User: A tryptophan sits on a strand of my target, a RelE/ParE family toxin of a type II toxin-antitoxin system from Coriobacteriia. What does a minibinder need on this surface?

Target: MSRQYRLQYLPLFWDDLEQAVFYVRDVLKNPAAAERLLDRTEEAILEHAKAPTIAQVHKTTRNRPLPYHWFAVGNYMVFYVVMGDVMEVRRFIYGARDLTKMLP

Starting binder: GSSSEKIYGRLPPEEQALFNIFNMASNLKEYYEKKEPLSEEDEWLKDAAEDIVEDKREILIEEYGYSEEEIEEIVEELN

Here is the predicted structure of the unmutated complex.
Amino acid sequence: MSRQYRLQYLPLFWDDLEQAVFYVRDVLKNPAAAERLLDRTEEAILEHAKAPTIAQVHKTTRNRPLPYHWFAVGNYMVFYVVMGDVMEVRRFIYGARDLTKMLP
Amino acid sequence: GSSSEKIYGRLPPEEQALFNIFNMASNLKEYYEKKEPLSEEDEWLKDAAEDIVEDKREILIEEYGYSEEEIEEIVEELN
């Protein structure tokens, strides 16, 4: 039997994603890039949900109540946790040096 | 141009990915080091960024043989 993971999204993740989409679409004036970002993000989340803990190795070196996992989509980092058979997607964070320029 | 300005672009894709991740996590860490006050979510994210920075630094140094100075130079190209 293959292992199946249920996807769950923290409300803050949707806020993060909406802010990123707004910035790319409306501030950078690039609706095509915003659409590609959404498509790539969804595709990446679904792909990681197939095996969300593969290649995670260093979670025990830090004092954390729930180990984090992550992957990148372009200049964004997606952070999630795994709780049994649930993958909870928590944050969608811009990783470029000038983080203060993310606002619409 | 200077050969040092183009180091990143000549790296294998696996190493490019490591430097990108290291750079993004480093930027996130720096942002939250300056932000006050930190919410619980900010602290969670800052801690995650610190872990990623340390993990990727260790890989770059011990598995790929980079010096701290080389890492800084390459990251400068990315910013």

Reply: That is the target's Trp70, which lies with Tyr68, Phe79 and Ile93 against two binder helices. All structures and binding effects here are computer predictions, not measurements. Each step is compared with the baseline, the best design so far.

User: In the binder's second helix, Trp44 rests on the target's Tyr68, Phe79 and Arg90. What does W44I do?

Reply: It ranks about level, so the baseline stays. Isoleucine keeps only Tyr68, and contacts with the target's Leu12 and Leu99 disappear. Binder Leu45 reaches the target's Arg91, perhaps compensating.

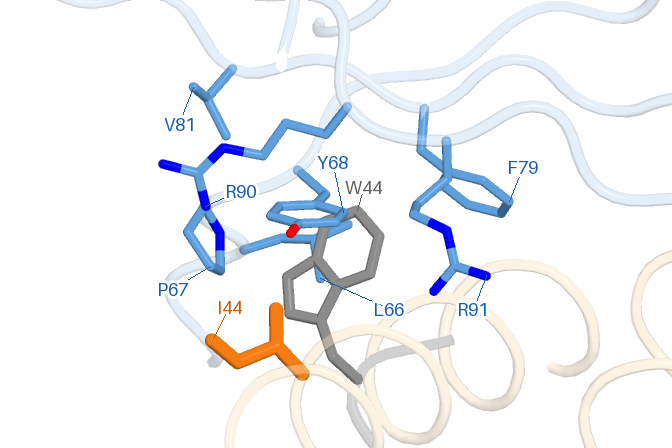
W44I near the target's Tyr68, Phe79 and Arg90, with the old side chain gray, the new one orange and target residues blue. These views use one predicted model apiece and draw its polar contacts as dashes; the text goes by what most predictions agree on, which may be fewer bonds.

User: And N23S, where the first helix grazes the target's Gly95?

Reply: Predicted affinity hardly changes, and the baseline stands. Serine also just brushes Gly95, so this position probably contributes little.

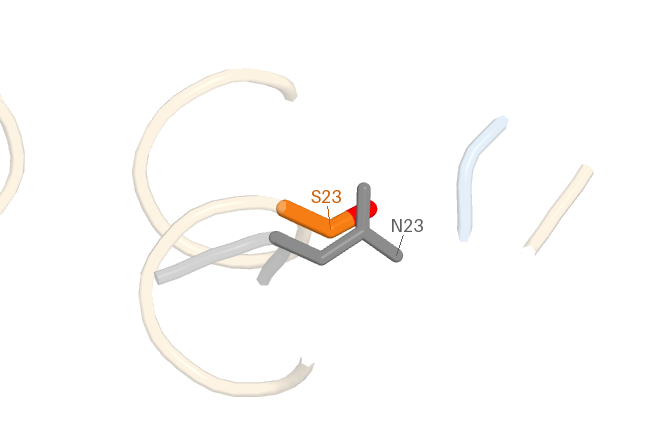
N23S, with no target residue close enough to draw.

User: Ala48, in the second helix, sits against the target's Tyr68 and Phe79. What about A48W?

Reply: The replacement ranks lower and is dropped. No reliable binding pose emerges, possibly because the bulky ring cannot fit where a methyl group did.

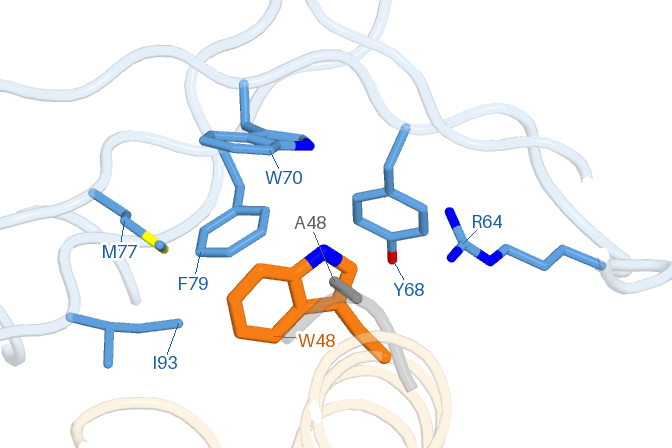
A48W near the target's Tyr68, Trp70 and Phe79.

User: Leu28, in the first helix, meets the target's Phe79 and Ile93. How does L28F fare?

Reply: It is expected to reduce affinity, so leucine stays. The pose becomes uncertain. Phenylalanine is hydrophobic too, which suggests that shape matters here.

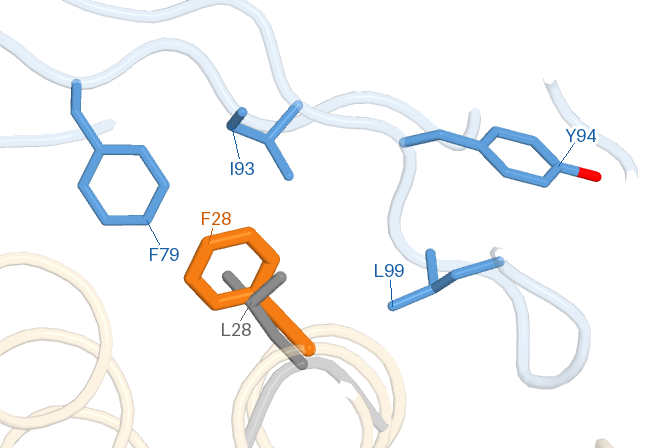
L28F, overlaid on the earlier pose, near the target's Phe79 and Ile93.

User: Suppose L28E comes with E41D and D47T. In the second helix, Glu41 touches the target's Leu12, and Asp47 skims its Arg64.

Reply: Together they rank lower and are discarded, with no dependable pose. Burying a charge against the target's Phe79 and Ile93 could be costly, but this step cannot separate the three.

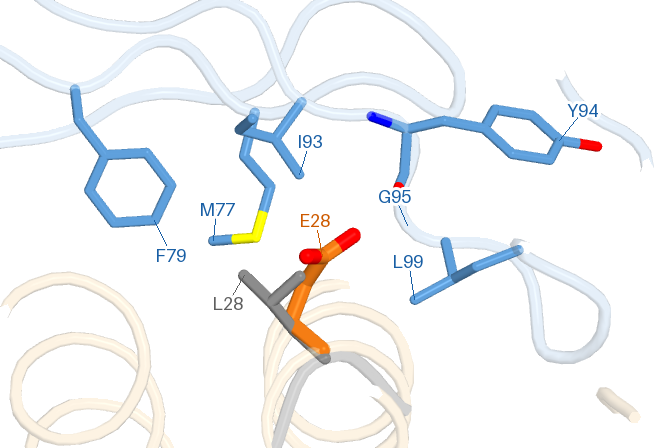
L28E, overlaid on the earlier pose, near the target's Met77, Phe79 and Ile93.

User: Asp55, in the second helix, scarcely reaches the target's His58. What happens with D55W?

Reply: This ranks higher and becomes the baseline. Tryptophan lies against the target's His58 and Trp70, while binder Asp51 gains a hydrogen bond to the target's Tyr68. The broad ring probably covers surface that aspartate left open.

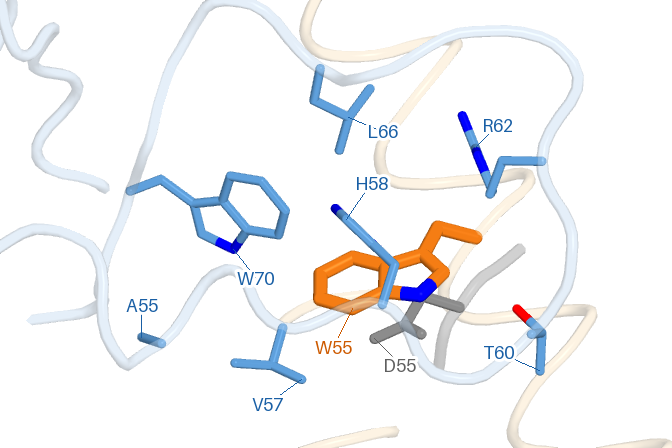
D55W near the target's His58, Thr60 and Trp70.

User: Asp51 has that hydrogen bond, a salt bridge to the target's Arg64 and contact with its Leu66. What about D51W?

Reply: It is expected to enhance affinity and is carried forward. The ring spreads across the target's Leu66, Pro67, Tyr68 and Trp70, and binder Trp55 picks up the target's Thr61. Burying this largely nonpolar patch seems to outweigh the lost polar bonds.

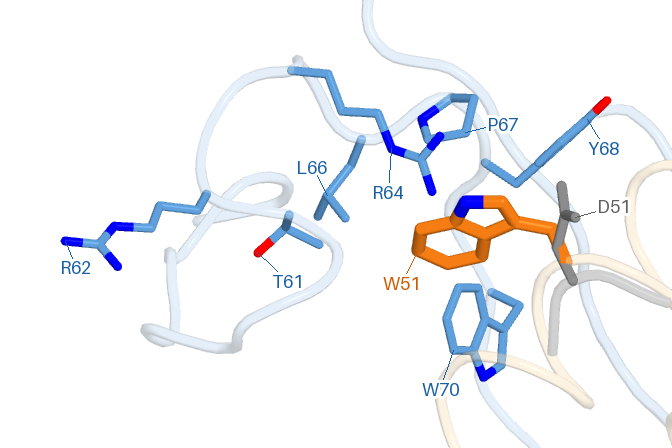
D51W near the target's Leu66, Pro67, Tyr68 and Trp70.

User: The binder's terminal residue, Asn79, leans on the target's Arg97. Does N79W matter?

Reply: The ranking is essentially unchanged, so asparagine stays. Tryptophan meets the same arginine and finds no additional partner.

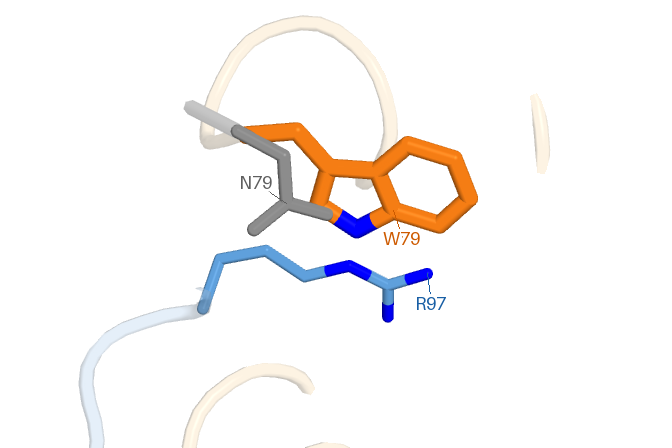
N79W beside the target's Arg97.

User: What if A48G replaces the alanine facing the target's Tyr68 and Phe79?

Reply: It ranks far lower and is rejected, with no convincing pose. Glycine removes the methyl group and tends to loosen helices. Given the tryptophan result, this spot appears to suit something small that still fills the gap.

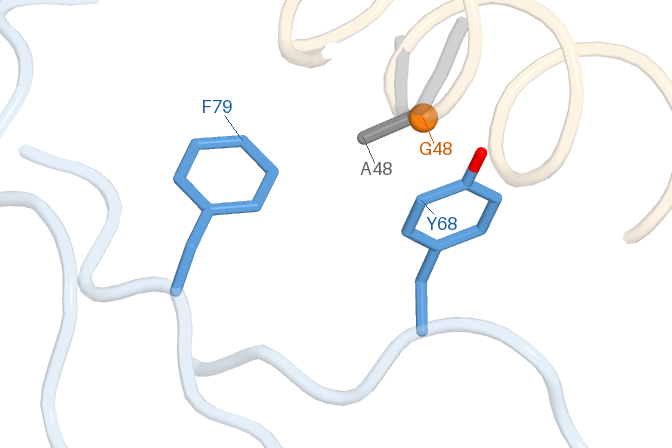
A48G, overlaid on the earlier pose, near the target's Tyr68 and Phe79.

User: Consider Y31L, W55D and K56I together. Tyr31, in the first helix, touches the target's Leu99 and Leu103 and hydrogen-bonds to its Pro104 backbone. Trp55 hydrogen-bonds to the target's Thr60 and contacts Thr61, Leu66 and Trp70. Lys56 also rests on Trp70.

Reply: The combination ranks about the same and is not adopted. Leu31 keeps the target's Leu99, Ile56 keeps its Trp70, and Asp55 forms a salt bridge with its Arg64. That bridge may offset the lost ring, though the individual effects are unresolved.

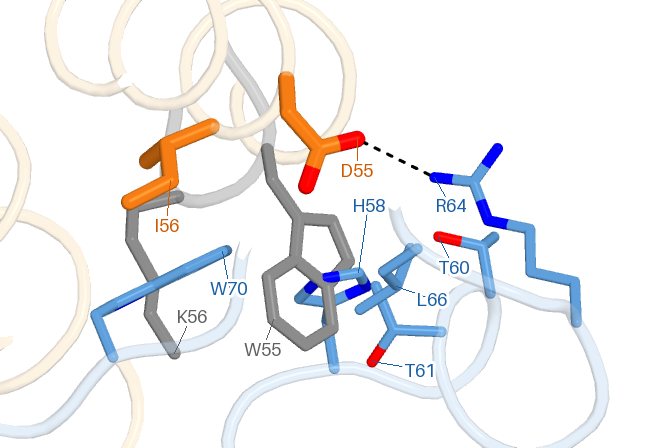
W55D and K56I near the target's Thr60, Arg64 and Trp70.

User: How about I21T, Y31R and E63D? Tyr31 has those same partners. Ile21, in the first helix, contacts the target's Trp70 and Met77, and Glu63, in the second, grazes its His58.

Reply: This set ranks far higher and becomes the baseline. Arg31 hydrogen-bonds to the backbone of the target's Tyr94 and Ala96, Thr21 retains Trp70, and Asp63 meets Thr60. The target's Arg91 also gains a backbone hydrogen bond with binder Glu41 and a salt bridge with binder Asp42. These polar links may fix the helices in place, but no single replacement can take the credit.

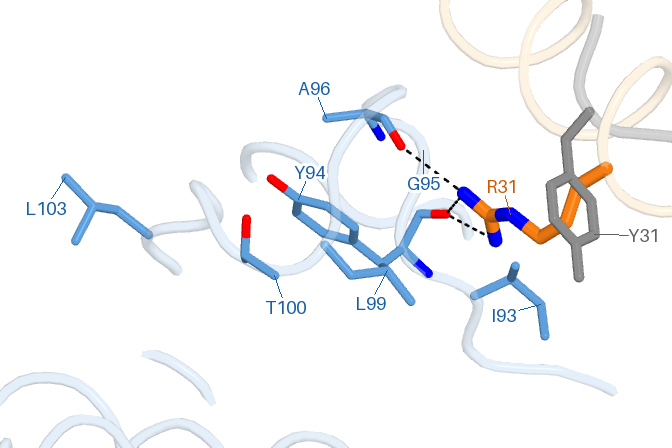
Y31R near the target's Tyr94, Ala96 and Leu99.

User: Tyr32, in the first helix, only lightly touches the target's Arg91 and Ile93. What does Y32E do?

Reply: It is expected to reduce affinity sharply, so tyrosine stays. The pose is unreliable, and such faint contacts do not explain the loss. The ring may support the binder's own fold.

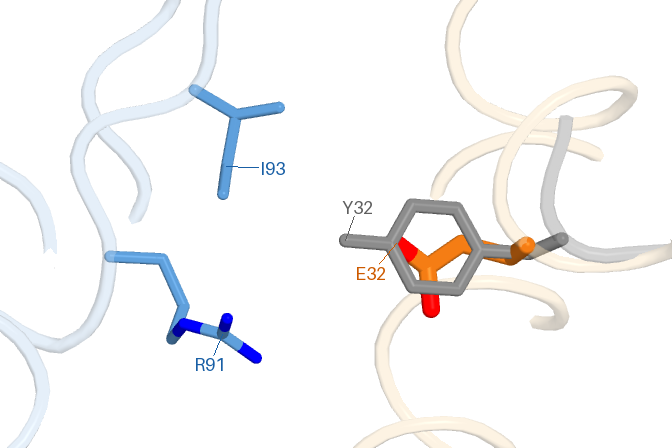
Y32E, overlaid on the earlier pose, near the target's Arg91 and Ile93.

User: And N79W on this baseline, where Asn79 still meets the target's Arg97?

Reply: Here it ranks far lower and is dropped, with no trustworthy pose. The contacts do not explain why it was neutral earlier, but a result on one baseline need not transfer to another.

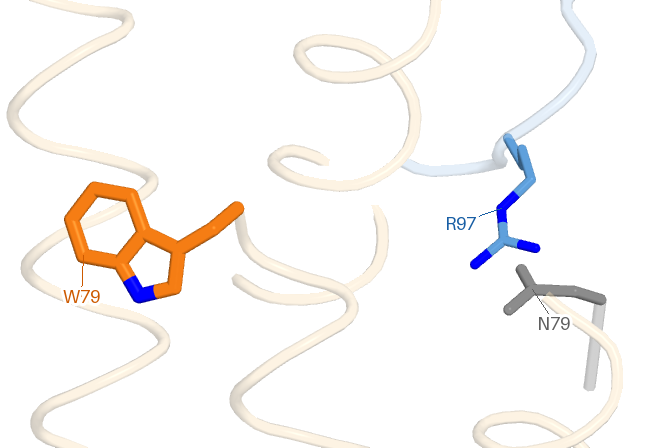
N79W, overlaid on the earlier pose, beside the target's Arg97.

User: Ala25, in the first helix, just brushes the target's Met77. What about A25I?

Reply: A large drop in affinity is predicted, so alanine remains. The complex cannot be placed with confidence. Branched isoleucine may crowd the target or the binder's own core.

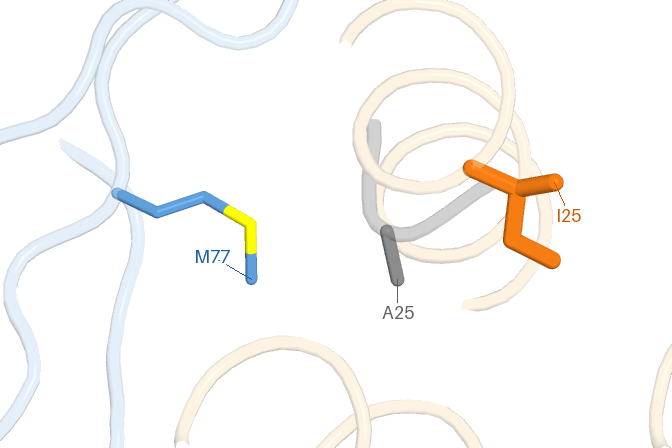
A25I, overlaid on the earlier pose, beside the target's Met77.

User: Next door, Met24 nestles against the target's Asn75, Met77 and Gly95. How does M24F compare?

Reply: It ranks much lower and is set aside, again without a firm pose. Flexible methionine can probably follow a contour that a rigid ring cannot.

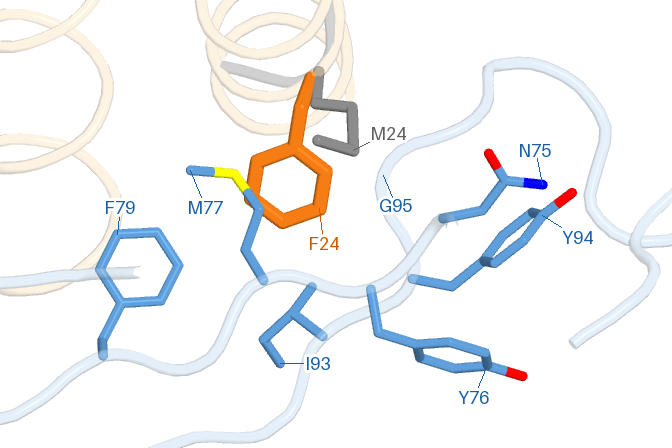
M24F, overlaid on the earlier pose, near the target's Asn75, Met77 and Gly95.

User: Take R31A, L45S and E58H. Arg31 bonds to the target's Tyr94 and Ala96 backbone. In the second helix, Leu45 contacts the target's Phe79 and Ile93, while Glu58 has no consistent partner.

Reply: The trio is expected to reduce affinity greatly and is not kept. No clear pose results. Losing the hydrogen bonds and the hydrophobic leucine could both contribute.

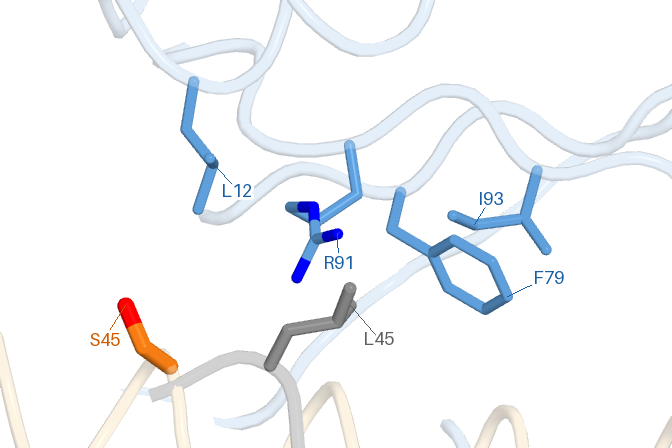
L45S near the target's Phe79, Arg91 and Ile93.

User: What about D42T, E58P and Y64A, all in the second helix? Asp42 pairs with the target's Arg91, and the other two make no lasting target contact.

Reply: They rank far lower, leaving the baseline as it is, and the pose is uncertain. Threonine cannot form the salt bridge, proline can break a helix, and alanine may weaken the fold. Any of these could be responsible.

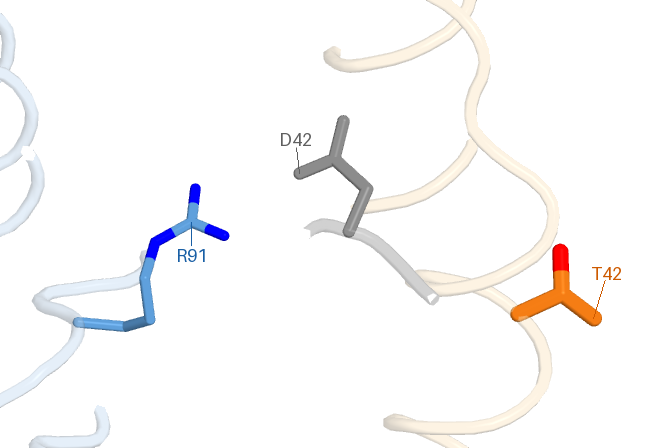
D42T, overlaid on the earlier pose, beside the target's Arg91.

User: Which design is best overall?

Reply: The one carrying I21T, Y31R, D51W, D55W and E63D. It ranks far higher than the start, with a confidently predicted interface.

Its sequence: GSSSEKIYGRLPPEEQALFNTFNMASNLKERYEKKEPLSEEDEWLKDAAEWIVEWKREILIEDYGYSEEEIEEIVEELN

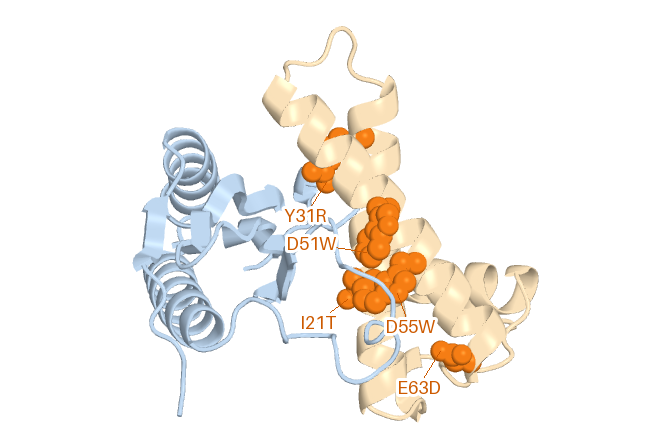
The whole final complex, with the target pale blue, the binder pale orange and side chains that differ from the start as orange spheres.

User: So what does this target want?

Reply: The predictions favor a close hydrophobic fit at the center: binder Leu28 and Leu45 on the target's Phe79 and Ile93, small Ala48 against its Tyr68 and Phe79, and flexible Met24 by its Met77. Binder Ile52 covers the target's Trp70 and Phe79. Tryptophans at binder positions 51 and 55 suit the patch around the target's Leu66, although 55 and 44 appear more tolerant of change.

At the rim, the favored design uses Asn27 and Arg31 to hydrogen-bond to the target's backbone from Tyr94 to Ala96, and acidic Asp42 to pair with its Arg91, though none was tested alone. In the binder, the predictions argue against extra bulk at 24, 25, 28 and 48, glycine at 48, glutamate at 32 and tryptophan at 79.